# Nanobody substitutions against a DUF1858 domain

The site on this DUF1858 domain-containing protein from Lactobacillales posed a problem of mixed chemistry. Its mostly helical surface interspersed hydrophobic side chains with lysines and arginines, so a binder had to bury nonpolar groups while accommodating positive charges beside them. All structures and binding effects described here were predicted by computation rather than measured.

Target sequence: MIQIKATTSVYDLVQAYPEIREIMVGIGFTKIAEPGMLNSVGRFVDLTKGARLMGIPFSTIQEAFAQAGYEVITDDK

Starting nanobody (VHH) sequence: QVQLVESGGGLVQAGGSLRLSCAASERGAIIFAMGWFRQAPGKEREFVAAIDLESGWTDYADSVKGRFTISRDNNKNTISLQMNSLKPEDTAVYYCAAFGVEREGGRRVLNLHWGQGTQVTVSS

This is the structural model for those sequences.
């Protein structure tokens, strides 16, 4: 599996791995995945902050990314 | 409706300084971060700097690191951008941006609100 950090901005994630945009849409991050939003808001939002702001359990995000071949890793604890 | 009021743009000689300010009013959104973007003629709008209003964490475009400083003012939802050592390449319209969480059809959505922009012109 490809490792990605939960603290990397969603903009940087999609720049590195373009398919992450569609994974984000599937989880419910639809507006932020739009090109104008991704290039702006997406620079300041990572998966951890996005989960909190959107009210989505972080485990839901981890499972969706794992199903697509990405391991979401955290540096806390 | 979120309303953004920018100020501080103008004409300055290369090597000079300017300070931009932006105040956001919250109406129907919770603003969690604010920042600055800029757009030069014929170019795409590019990120300059942003600050998380809760934590104070900041981020900068590589092209402005060490020269520009974003900060929160004492006023609620007010930010400033101190621009030092200005170069002709910094010439652009500078847009304040506010990042908000809003409800849309019973769901939370992340939205971006823009100011009208303020012109910064750096002459050689």
């Amino acid at each position: 599996m490809i490792q990605i950090k939960a603290t990397t901005s969603v903009y940087d994630l999609v720049q590195a791995y373009p398919e992450i945009r569609e994974i984000m849409v599937g989880i419910g991050f639809t507006k932020i995945a739009e090109p104008g939003m991704l290039n702006s808001v997406g620079r300041f939002v990572d998966l951890t902050k996005g989960a909190r702001l959107m009210g989505i359990p972080f485990s839901t995000i981890q499972e969706a990314f794992a199903q697509a071949g990405y391991e979401v890793i955290t540096d806390d604890k | 409706q979120v309303q953004l009021v920018e100020s501080g743009g103008g004409l300055v000689q290369a090597g000079g300084s300017l300070r931009l300010s932006c105040a956001a009013s919250e109406r129907g959104a919770i603003i969690f971060a604010m920042g600055w973007f800029r757009q030069a003629p014929g170019k795409e709008r590019e990120f300059v700097a942003a600050i998380d209003l809760e934590s104070g964490w900041t981020d900068y475009a590589d092209s402005v690191k060490g020269r520009f400083t974003i900060s929160r003012d004492n006023n609620k939802n007010t930010i400033s951008l101190q621009m030092n050592s200005l170069k002709p390449e910094d010439t652009a319209v500078y847009y304040c941006a506010a990042f908000g969480v809003e409800r849309e059809g019973g769901r939370r959505v992340l939205n971006l609100h823009w100011g009208q922009g303020t012109q910064v012109t750096v002459s050689s």

Residues are numbered sequentially along each chain, not by an antibody scheme. Every substitution was in the nanobody. Each design was built on and compared with the incumbent, the best design up to that point, and its substitutions were carried forward only if it took over that role.

## 1. Positions 32 and 59

Phe32 to Met in CDR1 and Asp59 to Glu in CDR2 decreased predicted affinity. Phe32 had rested against the target's Val45, Lys49 and Leu53, while Asp59 only grazed the target's Arg43. The new design had no reliable pose. A flexible methionine may have covered the hydrophobic patch less well than a flat ring.

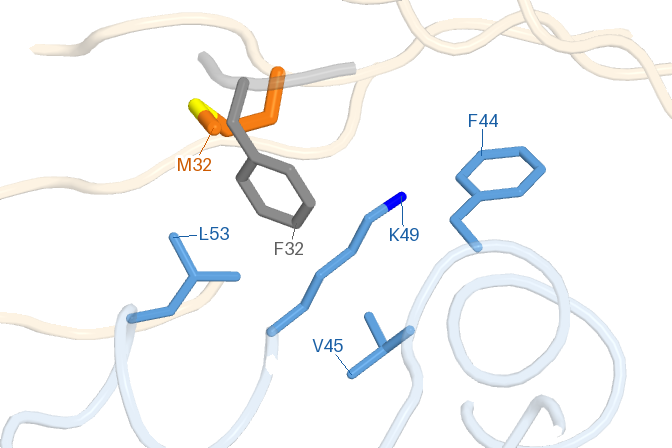
Phe32 to Met, with the old side chain in gray, the new one in orange and the target's Phe44, Val45, Lys49 and Leu53 in blue. Only one of the repeated predictions is pictured each time, with dashes for its possible hydrogen bonds; the text counts only contacts that most of the models share.

## 2. Positions 52, 54 and 110

With Asp52 to Phe and Glu54 to Asp in CDR2, plus Leu110 to Gly in CDR3, the nanobody was less likely to bind, by the model. Asp52 and Glu54 had formed salt bridges with the target's Lys49 and Arg52, respectively, and Leu110 had covered its Ile32, Leu53 and Met54. No dependable pose emerged. Removing a charge, shortening an acid and deleting a hydrophobic side chain could each have contributed.

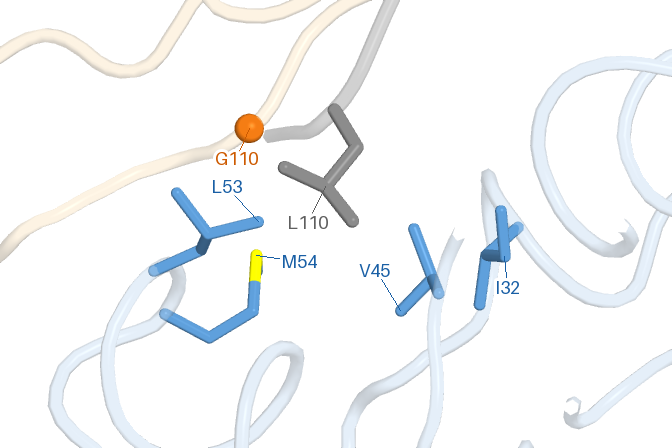
Leu110 to Gly, with the target's Ile32, Val45, Leu53 and Met54.

## 3. Positions 111 and 112

Asn111 to Asp and Leu112 to Ile, both in CDR3, greatly increased predicted affinity, and this design became the incumbent. Asn111 had hydrogen-bonded to the target's Lys31, whereas the similarly sized but charged Asp111 packed against it and formed a salt bridge. Ile112 kept the leucine's contacts with the target's Met37 and Val41, and the nanobody's Glu54 gained a salt bridge to the target's Lys49. Better charge pairing was the likeliest explanation, although neither substitution was tested alone.

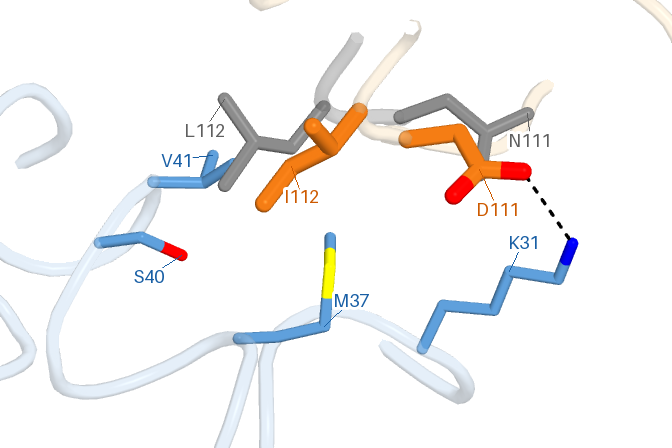
Asn111 to Asp and Leu112 to Ile, with the target's Lys31, Met37, Ser40 and Val41.

## 4. Positions 32, 52 and 99

Predicted affinity fell sharply after Phe32 to Asn, Asp52 to Gln and, in CDR3, Phe99 to Ile. Phe32 had covered the target's Val45 and Leu53, Phe99 its Ser40, Val41 and Phe44, and Asp52 had paired with its Lys49. The model could not place the new design with confidence, plausibly because aromatic surface and a complementary charge disappeared together.

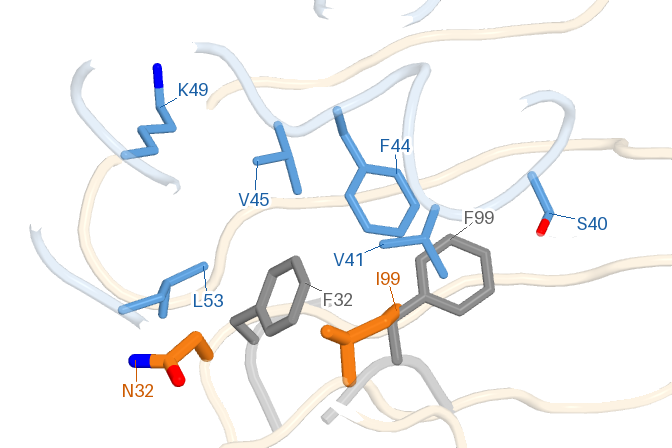
Phe32 to Asn and Phe99 to Ile, with the target's Ser40, Val41, Phe44, Val45, Lys49 and Leu53.

## 5. Positions 51, 99 and 101

Ile51 to Leu in CDR2, with Phe99 to Tyr and Val101 to Tyr in CDR3, made binding far less likely, by the model. Ile51 had only brushed the target's Phe44, but Phe99 lay against that ring and Val101 against the target's Leu53. No reliable pose remained. The tyrosines may have brought too much bulk or polarity to a close nonpolar fit.

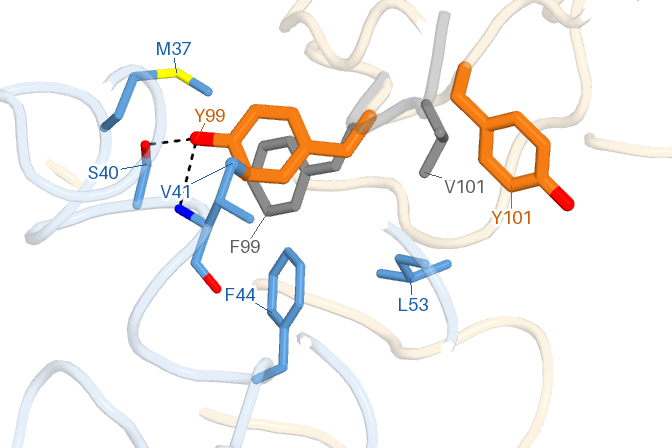
Phe99 to Tyr and Val101 to Tyr, with the target's Met37, Ser40, Val41, Phe44 and Leu53.

## 6. Positions 32, 59 and 108

Combining Phe32 to Asn, Asp59 to Glu and, in CDR3, Arg108 to Asn caused a large decrease in predicted affinity. Asn32 barely reached the target's Leu53. Asp59 had a salt bridge to the target's Arg43 in this incumbent, but the longer Glu59 held no steady contact. Asn108 lacked the arginine's hydrogen bond to the backbone of the target's Leu53. The pose shifted and the nanobody's Glu54 lost its salt bridges, suggesting that the damage spread across the interface.

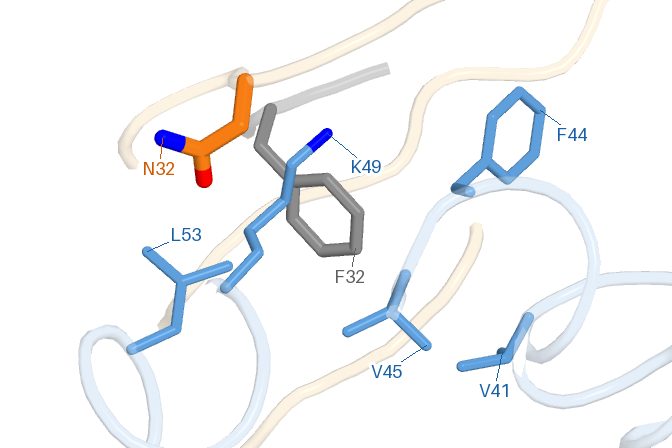
Phe32 to Asn, with the target's Val41, Phe44, Val45, Lys49 and Leu53.

## 7. Positions 55 and 57

Ser55 to Asp and Trp57 to Arg, both in CDR2, left predicted affinity about the same, and the incumbent stayed. Neither residue at position 55 touched the target steadily. Arg57 lay against the target's Phe44, as the tryptophan had, and added a hydrogen bond to the backbone of its Arg43. Arginine's flat guanidinium group can rest on a ring, which may explain the even trade.

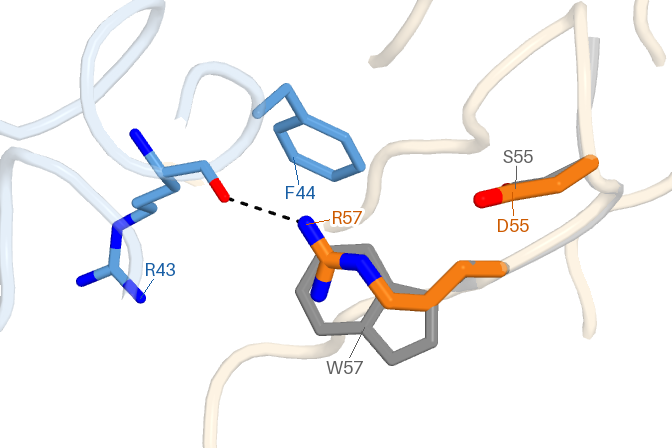
Ser55 to Asp and Trp57 to Arg, with the target's Arg43 and Phe44.

## 8. Positions 57 and 105

Pairing Trp57 to Arg with Gly105 to Ala in CDR3 produced no clear change in predicted affinity, so neither was retained. Arg57 again took over the contact with the target's Phe44 and bonded to its Arg43 backbone, while position 105 had no steady partner before or after. The extra hydrogen bond apparently brought little net benefit.

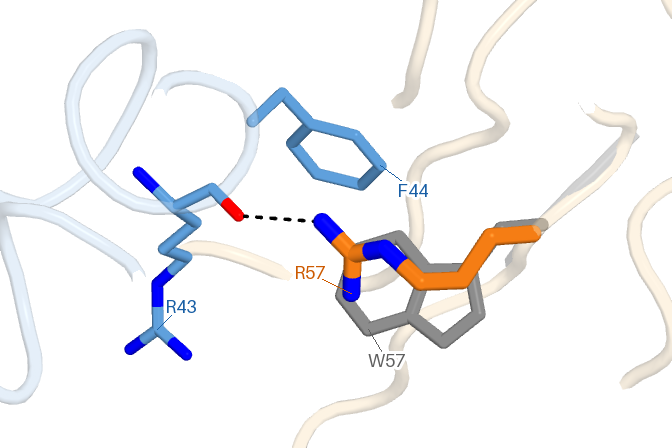
Trp57 to Arg, with the target's Arg43 and Phe44.

## 9. Positions 32 and 99

The design carrying Phe32 to Tyr and Phe99 to His was much less likely to bind, by the model. Tyr32 kept the target's Val45 and Leu53 and also reached its Phe44 and Lys49, while His99 touched the same residues as Phe99. The contacts therefore did not explain the loss. One possibility was the cost of shielding more polar rings from water.

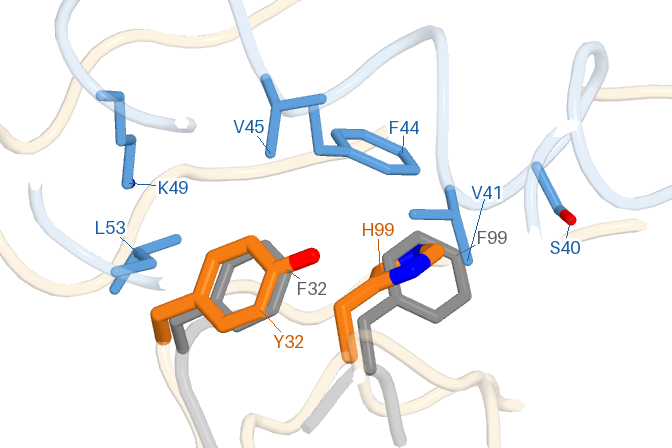
Phe32 to Tyr and Phe99 to His, with the target's Ser40, Val41, Phe44, Val45, Lys49 and Leu53.

## 10. Positions 28, 57 and 105

Predicted affinity increased with Gly28 to Thr in CDR1, Trp57 to Arg and Gly105 to Ala, and all three passed into the new incumbent. Arg57 behaved as before, and the nanobody's framework Phe47 gained contact with the target's Ser40. Only Thr28 distinguished this design from design 8, so it appeared to make the difference in this combination. Like the glycine, it had no steady target contact, but it may have restrained the loop.

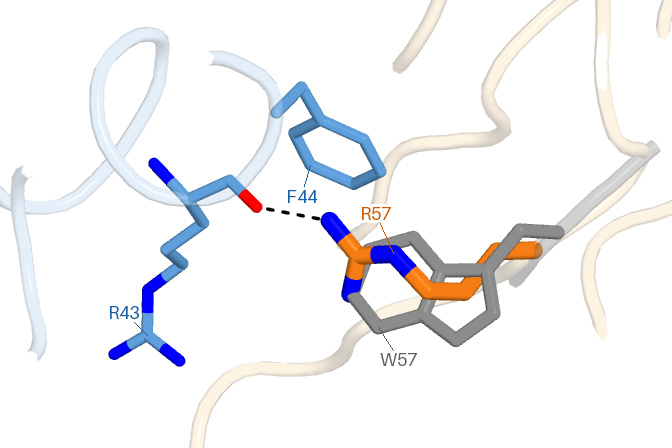
Trp57 to Arg, with the target's Arg43 and Phe44.

## 11. Positions 29, 55 and 100

Ala29 to Val in CDR1, Ser55 to Asp and Gly100 to Val in CDR3 left the nanobody about as likely to bind, by the model, and were not kept. None of these positions engaged the target steadily, before or after. The nanobody's Arg108 gained a hydrogen bond to the backbone of the target's Arg52, without evident benefit.

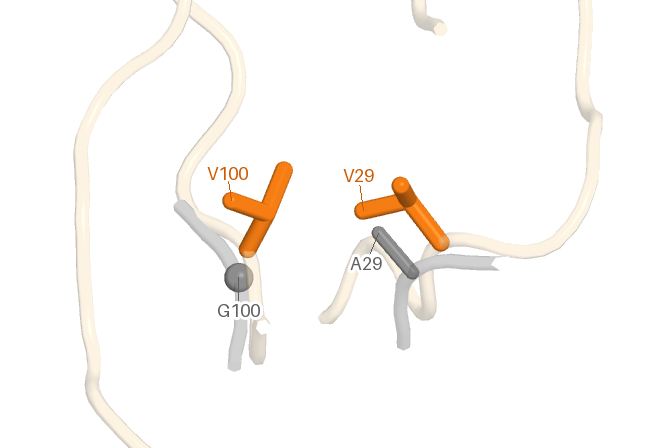
Ala29 to Val and Gly100 to Val, with no target residue close enough to be drawn.

## 12. Positions 59 and 101

Asp59 to Ala and Val101 to Ile decreased predicted affinity steeply. Ala59 still touched the target's Arg43 and Phe44 but could not form the salt bridge, and Ile101 kept the valine's contact with its Leu53. The nanobody's Leu110 traded the target's Val45, Leu53 and Met54 for its Lys31 and Ile32. Either the missing charge or this rearrangement could have been responsible.

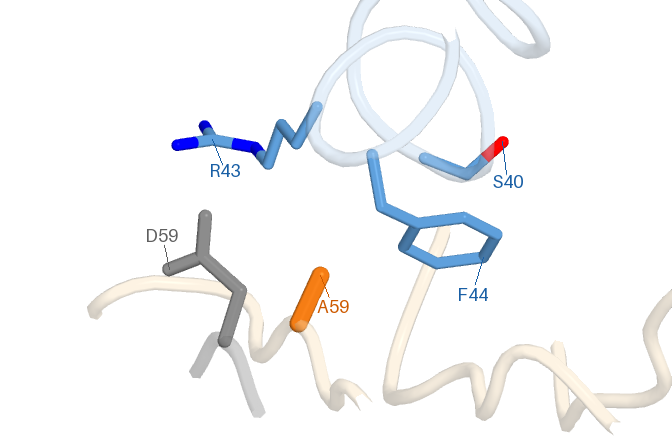
Asp59 to Ala, with the target's Ser40, Arg43 and Phe44.

## 13. Positions 33 and 104

After Ala33 to Leu in CDR1 and Glu104 to Tyr in CDR3, binding was less likely, by the model. Leu33 added the target's Val41 to the alanine's contact with its Phe44, while Tyr104 lost the glutamate's faint contact with its Lys31. The nanobody's Phe32 left the target's Val45, and Phe99 left the target's Ser40 and Phe44 while gaining its Met37. The larger leucine may have crowded these rings.

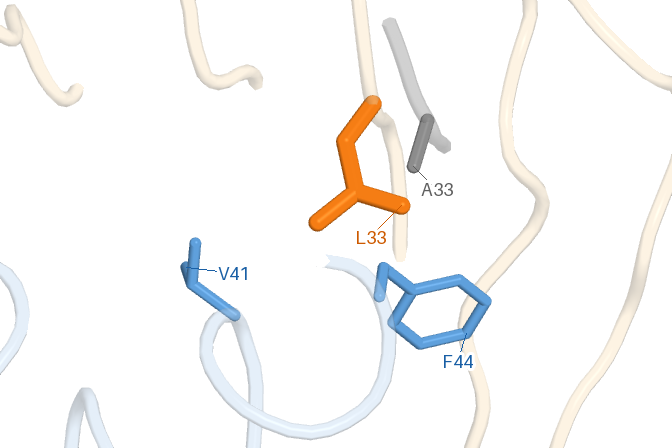
Ala33 to Leu, with the target's Val41 and Phe44.

## 14. Positions 29, 100 and 102

Ala29 to Val, Gly100 to Val and, also in CDR3, Glu102 to Asp raised predicted affinity, making this design the incumbent. None of these positions had a steady target contact before or after, so direct contacts offered no explanation. Both valines had appeared in design 11, which had Asp55 and lacked Asp102. Either difference could have mattered, perhaps through loop shape or charge placement.

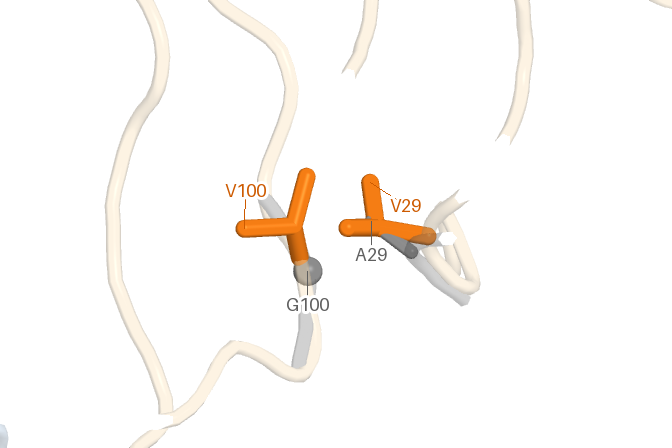
Ala29 to Val and Gly100 to Val, shown without target residues because none is near enough.

## 15. Positions 32 and 50

Phe32 to Met and, in CDR2, Ala50 to Phe brought a large drop in predicted affinity. Met32 kept the target's Leu53 and touched its Phe44, but gave up its Val41, Val45 and Lys49. Phe50 extended the alanine's contact from the target's Phe44 to its Arg43, while the nanobody's Arg57 lost both of those partners. As in design 13, enlarging an alanine beside the target's ring may have displaced useful neighbors.

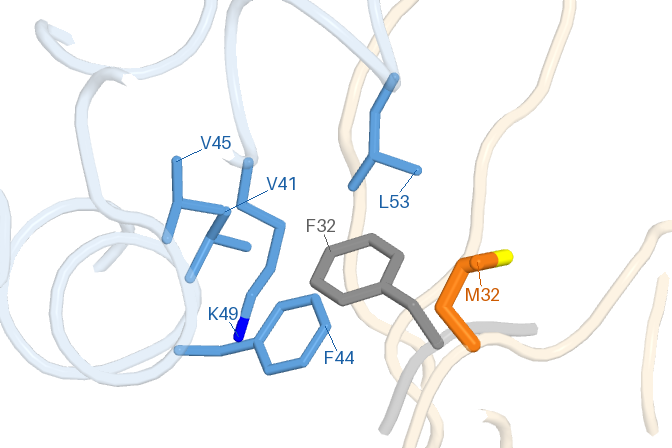
Phe32 to Met, with the target's Val41, Phe44, Val45, Lys49 and Leu53.

## 16. Positions 104 and 108

Glu104 to Leu and Arg108 to Ser made the nanobody less likely to bind, by the model. In this incumbent Glu104 formed a salt bridge with the target's Lys31, whereas Leu104 had no steady contact. Ser108 still touched the target's Met54 but lost the hydrogen bond to its Leu53 backbone, presumably for lack of reach. Either polar interaction could have accounted for the decrease.

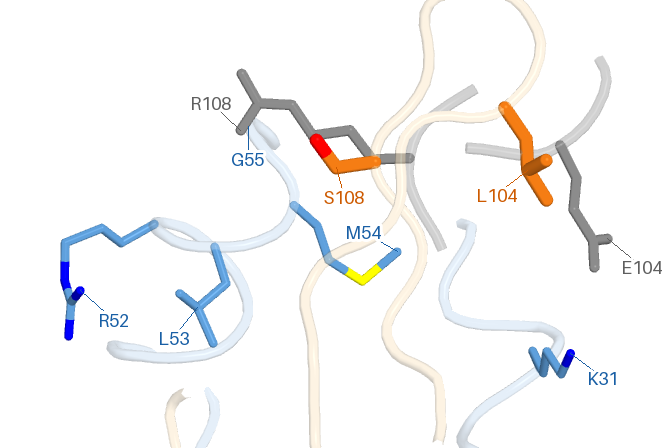
Glu104 to Leu and Arg108 to Ser, with the target's Lys31, Arg52, Leu53, Met54 and Gly55.

## 17. Positions 32 and 59

Predicted affinity decreased greatly with Phe32 to Asn and Asp59 to Thr. The small, polar Asn32 only skimmed the target's Lys49 and Leu53, and Thr59 kept contact with its Phe44 but lost the salt bridge to its Arg43. The nanobody's Arg57 also lost its hydrogen bond and Glu104 its salt bridge. Hydrophobic cover and charge pairing seemed to have weakened together.

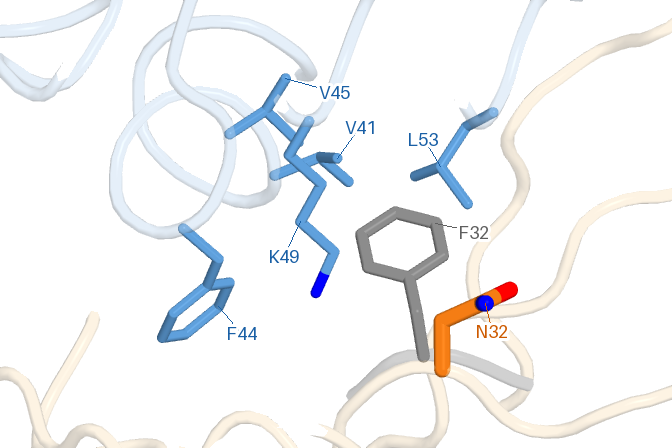
Phe32 to Asn, with the target's Val41, Phe44, Val45, Lys49 and Leu53.

## 18. Positions 32, 57 and 59

Phe32 to His, Arg57 to Lys and Asp59 to Asn lowered predicted affinity. His32 retained only the target's Leu53. Lys57 left the target's Arg43 and Phe44 and grazed its Thr7, and the neutral Asn59 barely touched that arginine. The nanobody's Phe99 picked up the target's Val45 and Leu53, apparently without making up for these losses.

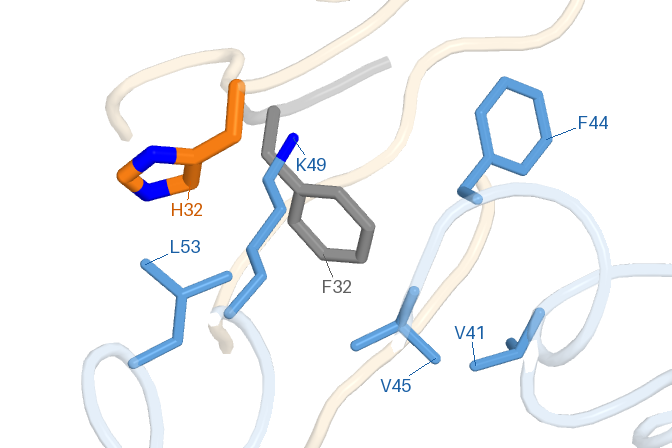
Phe32 to His, with the target's Val41, Phe44, Val45, Lys49 and Leu53.

## 19. Positions 57, 110 and 111

With Arg57 to Lys, Leu110 to Asn and Asp111 to Glu, binding became far less likely, by the model. Lys57 lost the backbone hydrogen bond and only brushed the target's Arg43 and Phe44. Leu110 had covered the target's Val45, Leu53 and Met54, whereas the polar Asn110 made only glancing contacts. Glu111 lost the salt bridge to the target's Lys31 despite keeping the charge, suggesting that side-chain length mattered too.

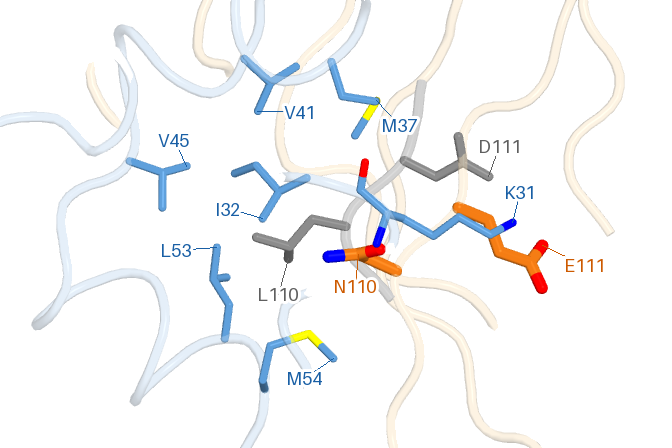
Leu110 to Asn and Asp111 to Glu, with the target's Lys31, Ile32, Met37, Val41, Val45, Leu53 and Met54.

## The overall best design

Design 14 was the best, with a confidently modelled interface and far higher predicted affinity than the start. It carried Gly28 to Thr, Ala29 to Val, Trp57 to Arg, Gly100 to Val, Glu102 to Asp, Gly105 to Ala, Asn111 to Asp and Leu112 to Ile.

Final sequence: QVQLVESGGGLVQAGGSLRLSCAASERTVIIFAMGWFRQAPGKEREFVAAIDLESGRTDYADSVKGRFTISRDNNKNTISLQMNSLKPEDTAVYYCAAFVVDREAGRRVLDIHWGQGTQVTVSS

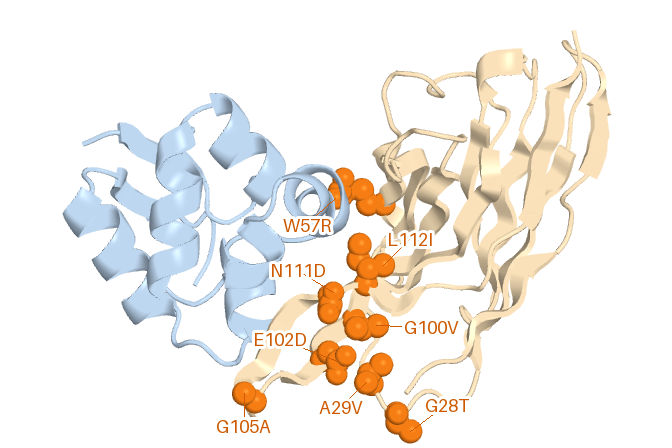
The whole final complex, with the target in pale blue, the nanobody in pale orange and the side chains that differ from the start as orange spheres.

## What this target wanted from a binder

The predictions favored nonpolar cover over the target's Val41, Phe44, Val45, Leu53 and Met54. The nanobody supplied it through Phe32, Phe99, Val101, Leu110 and Ile112, supported by framework Phe37 and Phe47, with small alanines at 33 and 50 apparently leaving room for the target's ring.

Around that core, they favored acids matched to the target's positive charges: Asp52 and Glu54 for its Lys49, Glu54 also for its Arg52, Asp59 for its Arg43, and Glu104 and Asp111 for its Lys31. The nanobody's Arg57 and Arg108 reached the target's backbone, although tryptophan did about as well at 57. Some gains came from loop positions with no steady target contact.

Because substitutions always came in groups, the lessons for individual positions remained inferences. The predictions argued against replacing Phe32 or Phe99, even with other rings, enlarging Ala33 or Ala50, shortening Arg108, and putting glycine or a polar residue at 110. They also disfavored neutralizing the paired acids or lengthening Asp59 and Asp111 to glutamate.